Nanobody variants against a halobacterial HicA family toxin

The target was a type II toxin-antitoxin system HicA family toxin from Halobacteria.

Target sequence: MADPLRADAGELTAEEILTALHDGRRVIVKTEMLGSKHEITLRHDGGVYYCDTPTTLHKHESTEEMRQCIQNQGYAAD

Starting nanobody and first parent, numbered sequentially: QVQLQESGGGLVQPGGSLRLSCAASGFTFSKHWMSWVRQAPGEGREWVSSINKRGDDTFYAKSVKGRFTIARDNVKNTLYLLMDSLKSDDTAVYYCAKLDLYSSRLSRSWGQGTQVTVSS

All structures and binding outcomes came from predictions of the interface, and none was measured.

1. Carrying F59T and S104Y, the nanobody was predicted to bind more weakly than the parent. In the parent, F59 in CDR2 lay against target H22, and S104 in CDR3 made a backbone-to-backbone hydrogen bond with target R6. The mutant could not be placed reliably, so either the lost ring at 59 or the added bulk at 104 may have been responsible.

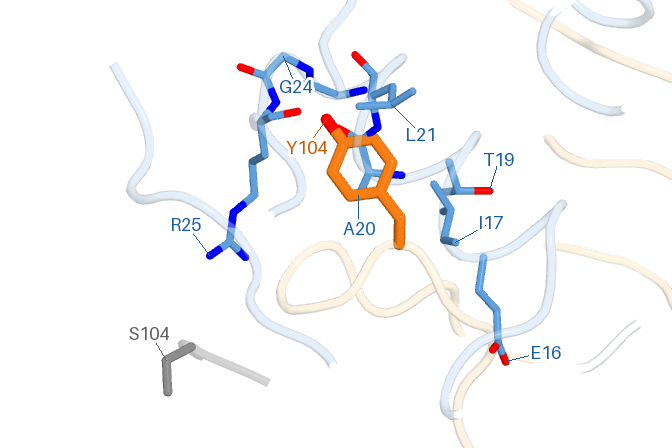
S104Y overlaid on the parent's pose near target T19, A20 and D23, with the old side chain gray, the new one orange and target residues blue. Each close-up shows one of several predicted models, with close polar atoms joined by dashes; the text counts only contacts that most of the models share.

2. Introducing L99Y lowered predicted binding. The parent's L99, in CDR3, rested against T19 on a target helix. The mutant had no dependable model, and the contacts did not explain why tyrosine fared worse in this sequence.

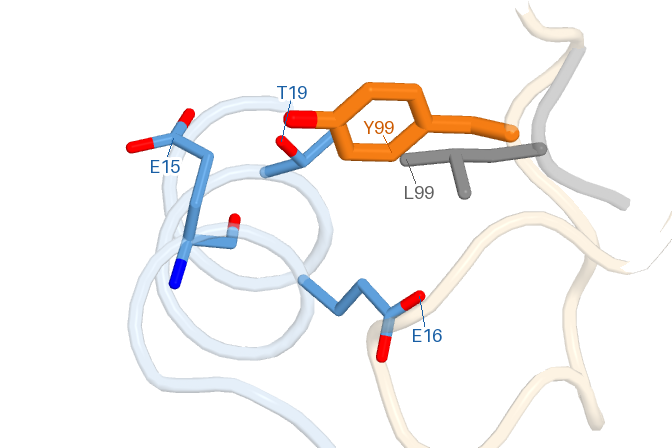
L99Y overlaid on the parent's pose, with target E15, E16 and T19.

3. In the predictions, S104G appeared to compromise binding. Glycine retains the backbone groups through which S104 bonded to target R6, yet the mutant's position was uncertain. Its greater flexibility may have made CDR3 harder to hold against the target strand.

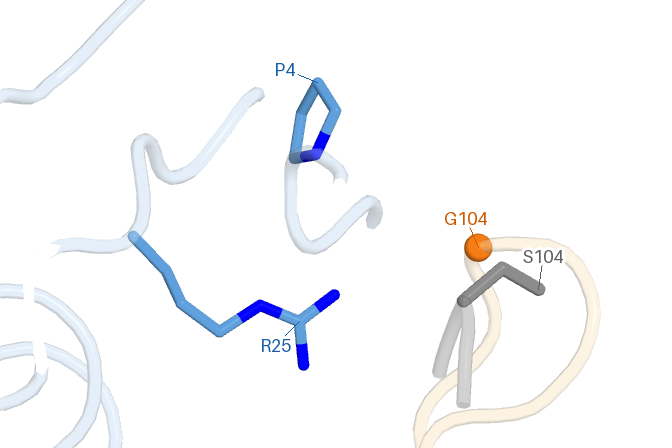
S104G, with target P4 and R25.

4. The nanobody was modified by Y102S, and its predicted affinity rose sharply. Both tyrosine and serine at this CDR3 position only grazed target R25, so the contacts did not explain the gain. A smaller residue may have let the loop settle more easily. This mutant became the parent.

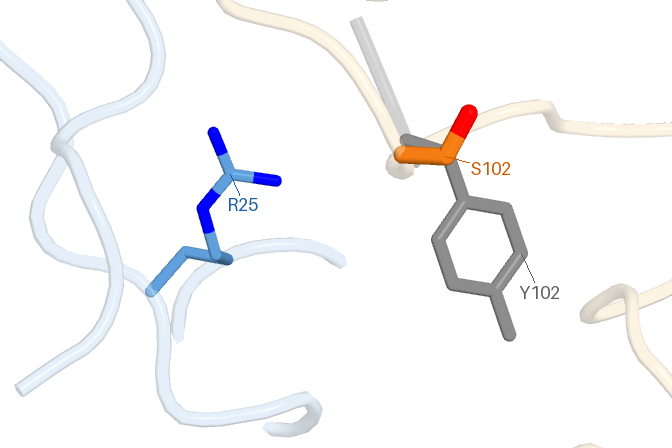
Y102S, with target R25.

5. With L106V and R108Y, the mutant was predicted to be a far weaker binder than the parent. In the parent's CDR3, L106 nestled among target L5, L12 and E16, while R108 lay against E16 and formed a salt bridge with it. No reliable complex emerged. Valine's shorter reach and tyrosine's lack of charge were both plausible causes.

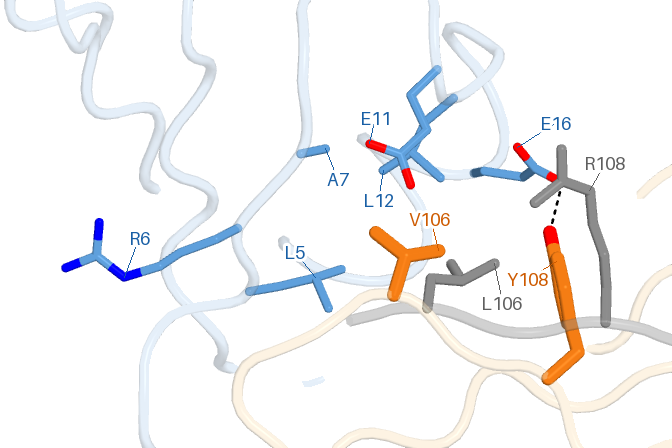
L106V and R108Y, with target L5, L12 and E16.

6. Introducing W33S greatly reduced predicted binding. W33, in CDR1, had covered T19, H22 and D23 on the target helix and donated a hydrogen bond to D23. The mutant's placement was unresolved, and serine was probably too small to replace the broad indole ring or reach the aspartate.

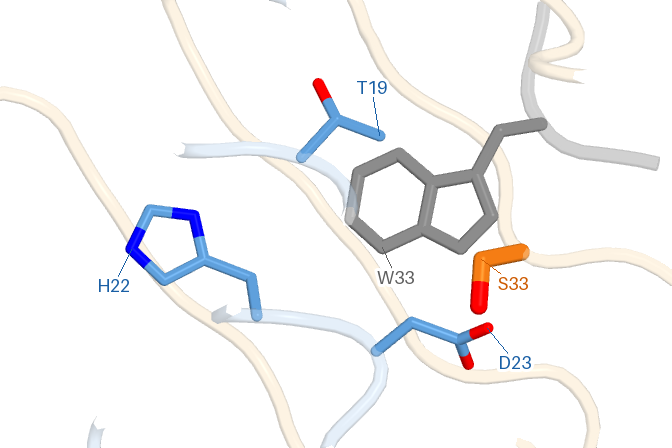
W33S, with target T19, H22 and D23.

7. As modelled, S50T with S104W appeared to compromise binding severely. S50 in CDR2, hydrogen-bonded to target E15 in the starting design, only brushed E15 and T19 in this parent, while S104 paired with the backbone of target R6. The mutant lacked a convincing pose. Crowding by either the branched threonine or the much larger tryptophan was possible.

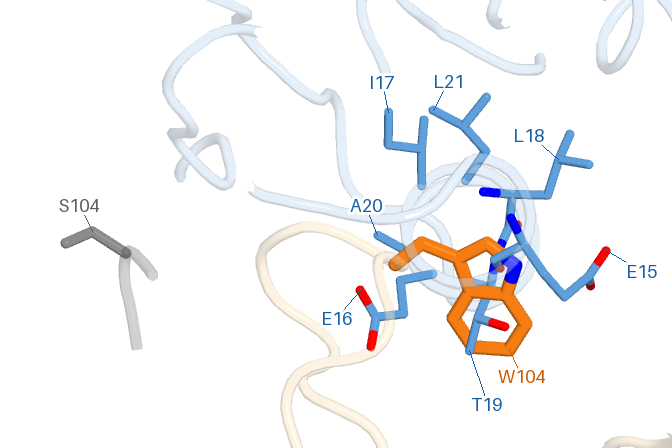
S104W overlaid on the parent's pose, with target E15 through L21.

8. When the nanobody was modified by R105E, its predicted affinity fell steeply. R105 in CDR3 had leaned on target R6 and formed a salt bridge with target E11. Although the new contacts could not be established, reversing the charge probably replaced attraction to E11 with repulsion.

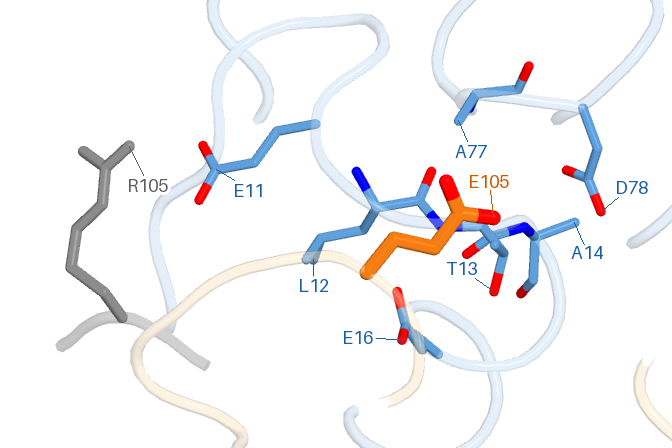
R105E overlaid on the parent's pose, with target E11, L12 and E16.

9. Carrying S104A, the nanobody was predicted to bind about as well as the parent, which was retained. A104 kept the backbone hydrogen bond with target R6, suggesting that the serine hydroxyl was dispensable. Alanine restricts the backbone more than glycine does, which may explain their different outcomes, although they were tested in different parents.

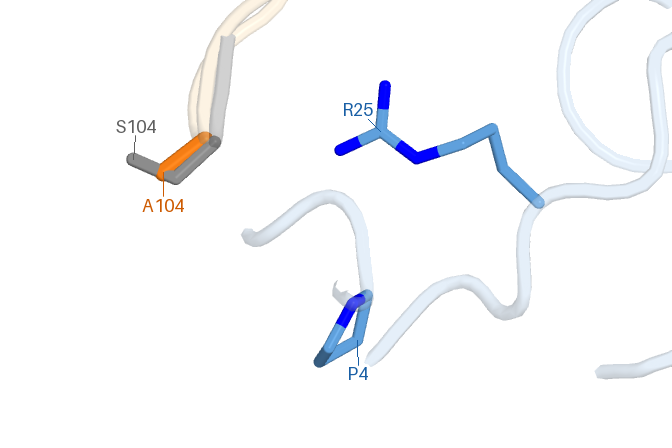
S104A, with target P4 and R25.

10. Introducing L99R and L101I lowered predicted binding substantially. In the parent, L99 contacted target T19, while L101 sat against target A20 and D23 and hydrogen-bonded through its backbone to R25. The mutant gave no trustworthy arrangement. A charge at 99 or branching close to the backbone at 101 may have disturbed this packing, but neither mutation was tested alone.

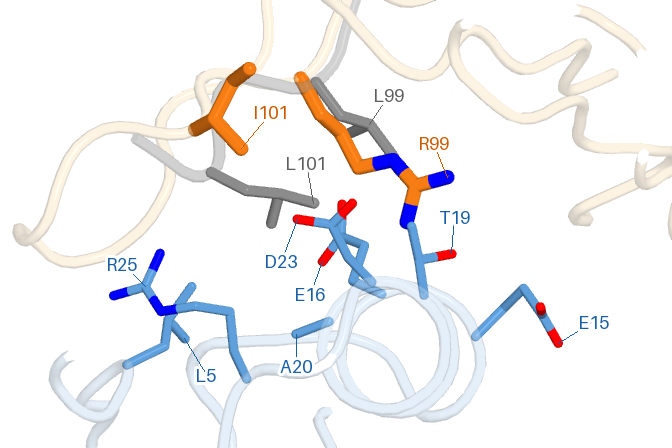
L99R and L101I overlaid on the parent's pose, with target T19, A20, D23 and R25.

11. In the predictions, K53L with R108Y appeared to weaken binding greatly. The parent's K53, in CDR2, formed a salt bridge with target D23, as R108 did with target E16. The mutant could not be positioned with confidence. Neither replacement carries a charge, so the loss of either ion pair, or both, was a likely cause.

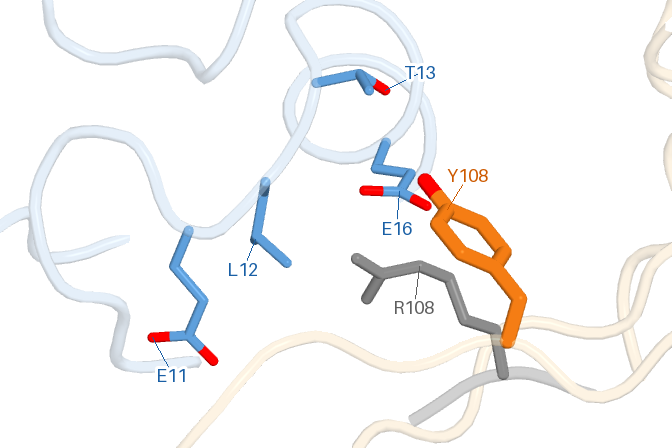
R108Y overlaid on the parent's pose, with target E11, L12, T13 and E16.

12. The nanobody was altered by W33A, and its computed affinity dropped sharply. No reliable pose was found, and a methyl group could hardly reproduce tryptophan's contacts with target T19, H22 and D23. Together with W33S, this suggested that a small residue was inadequate here, whether polar or nonpolar.

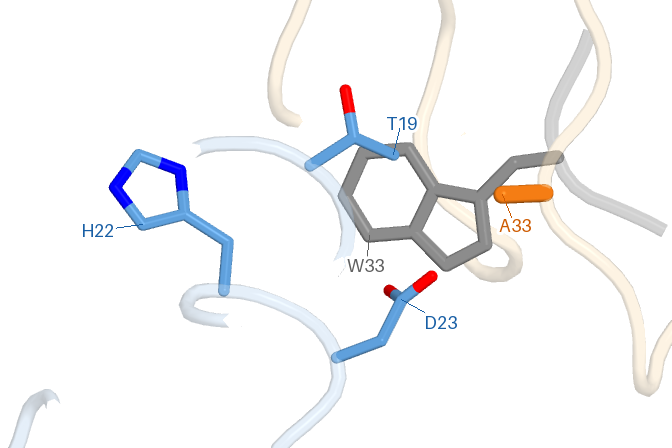
W33A, with target T19, H22 and D23.

13. Carrying R105Q and R108T, the mutant was predicted to bind far more weakly than the parent. The two arginines had paired with target E11 and E16, respectively. Glutamine and threonine can form hydrogen bonds but not salt bridges, so polarity alone seemed insufficient at one or both sites. The mutant's own contacts remained uncertain.

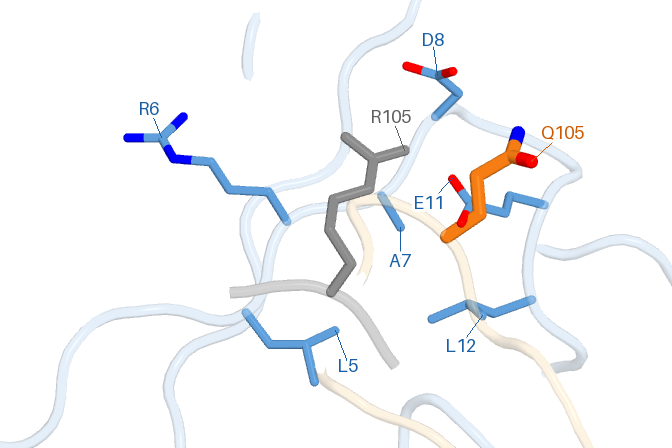
R105Q overlaid on the parent's pose, with target R6, D8 and E11.

14. Introducing K53E greatly lowered predicted binding. The mutation put a carboxylate in place of the amine that had paired with target D23, and it left no dependable model of the complex. As with R105E, repulsion between like charges was a reasonable inference.

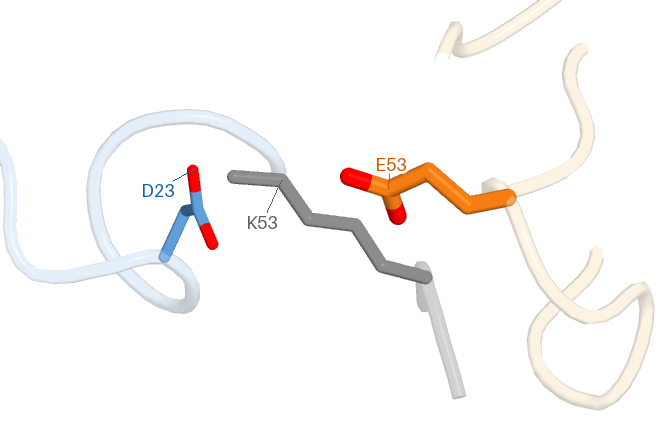
K53E, with target D23.

15. As modelled, W33L with S103I appeared to impair binding severely. Leucine is hydrophobic but lacks the flat ring and hydrogen bond donor that W33 presented to the target helix. Isoleucine may also have strained CDR3 where the S103 backbone bonded to target R25. The mutant's pose was uncertain, and the two effects could not be separated.

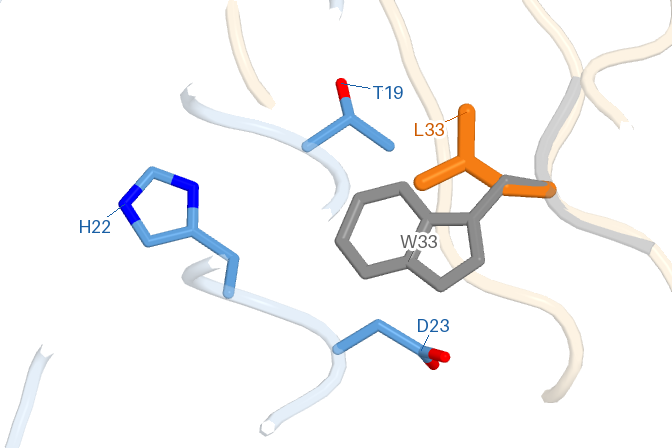
W33L overlaid on the parent's pose, with target T19, H22 and D23.

16. The nanobody was modified by L99Y and S104N, and its predicted affinity rose. Both mutations were kept. Y99 still lay against target T19, and N104 preserved the backbone bond with target R6, so no new contact accounted for the gain. Because L99Y alone had fared worse in the starting design, its effect may have depended on S102 or N104, or N104 may have outweighed a cost at 99.

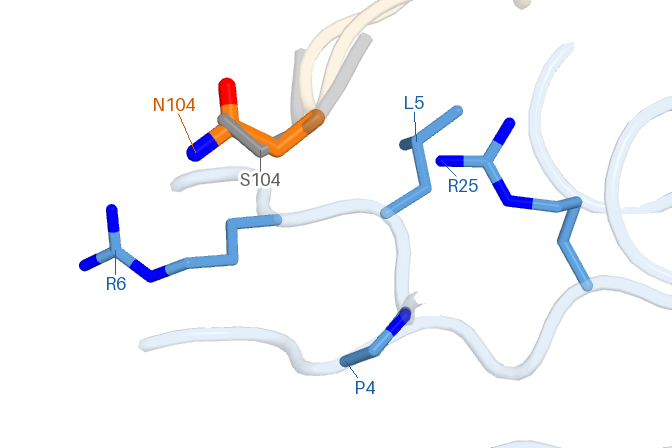
S104N, with target P4, L5, R6 and R25.

The best design was mutant 16, which carried L99Y, Y102S and S104N. It was predicted to bind far better than the starting nanobody, and its interface was modelled with moderate confidence.

Final sequence: QVQLQESGGGLVQPGGSLRLSCAASGFTFSKHWMSWVRQAPGEGREWVSSINKRGDDTFYAKSVKGRFTIARDNVKNTLYLLMDSLKSDDTAVYYCAKYDLSSNRLSRSWGQGTQVTVSS

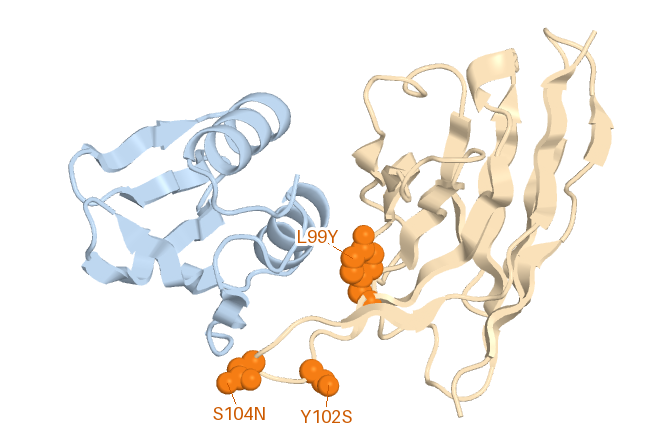
The final complex, with the target pale blue, the nanobody pale orange and the side chains changed by L99Y, Y102S and S104N as orange spheres.

Overall, the predictions favored a binder that met the target's acidic residues with positive charges: K53 opposite D23, R105 opposite E11 and R108 opposite E16. Every mutant that reversed or removed these charges fared far worse, although R108 was never changed alone. They also favored tryptophan at binder position 33, spanning target T19, H22 and D23, over smaller side chains. Further packing came from binder W47 on target E15, F59 on H22, L101 on A20 and D23, and L106 on L5, L12 and E16. Aromatic residues and leucines appeared to suit these sites, but W47 was not varied and the others were changed only in double mutants.

In CDR3, the predictions favored serine over tyrosine at 102, and a modestly sized residue at 104 (serine, alanine or asparagine) that maintained backbone pairing with target R6. Glycine at 104 was disfavored, as were both double mutants with an aromatic residue there. Binder position 99 accommodated leucine or tyrosine against target T19, with tyrosine favored only in the design that also held S102 and N104.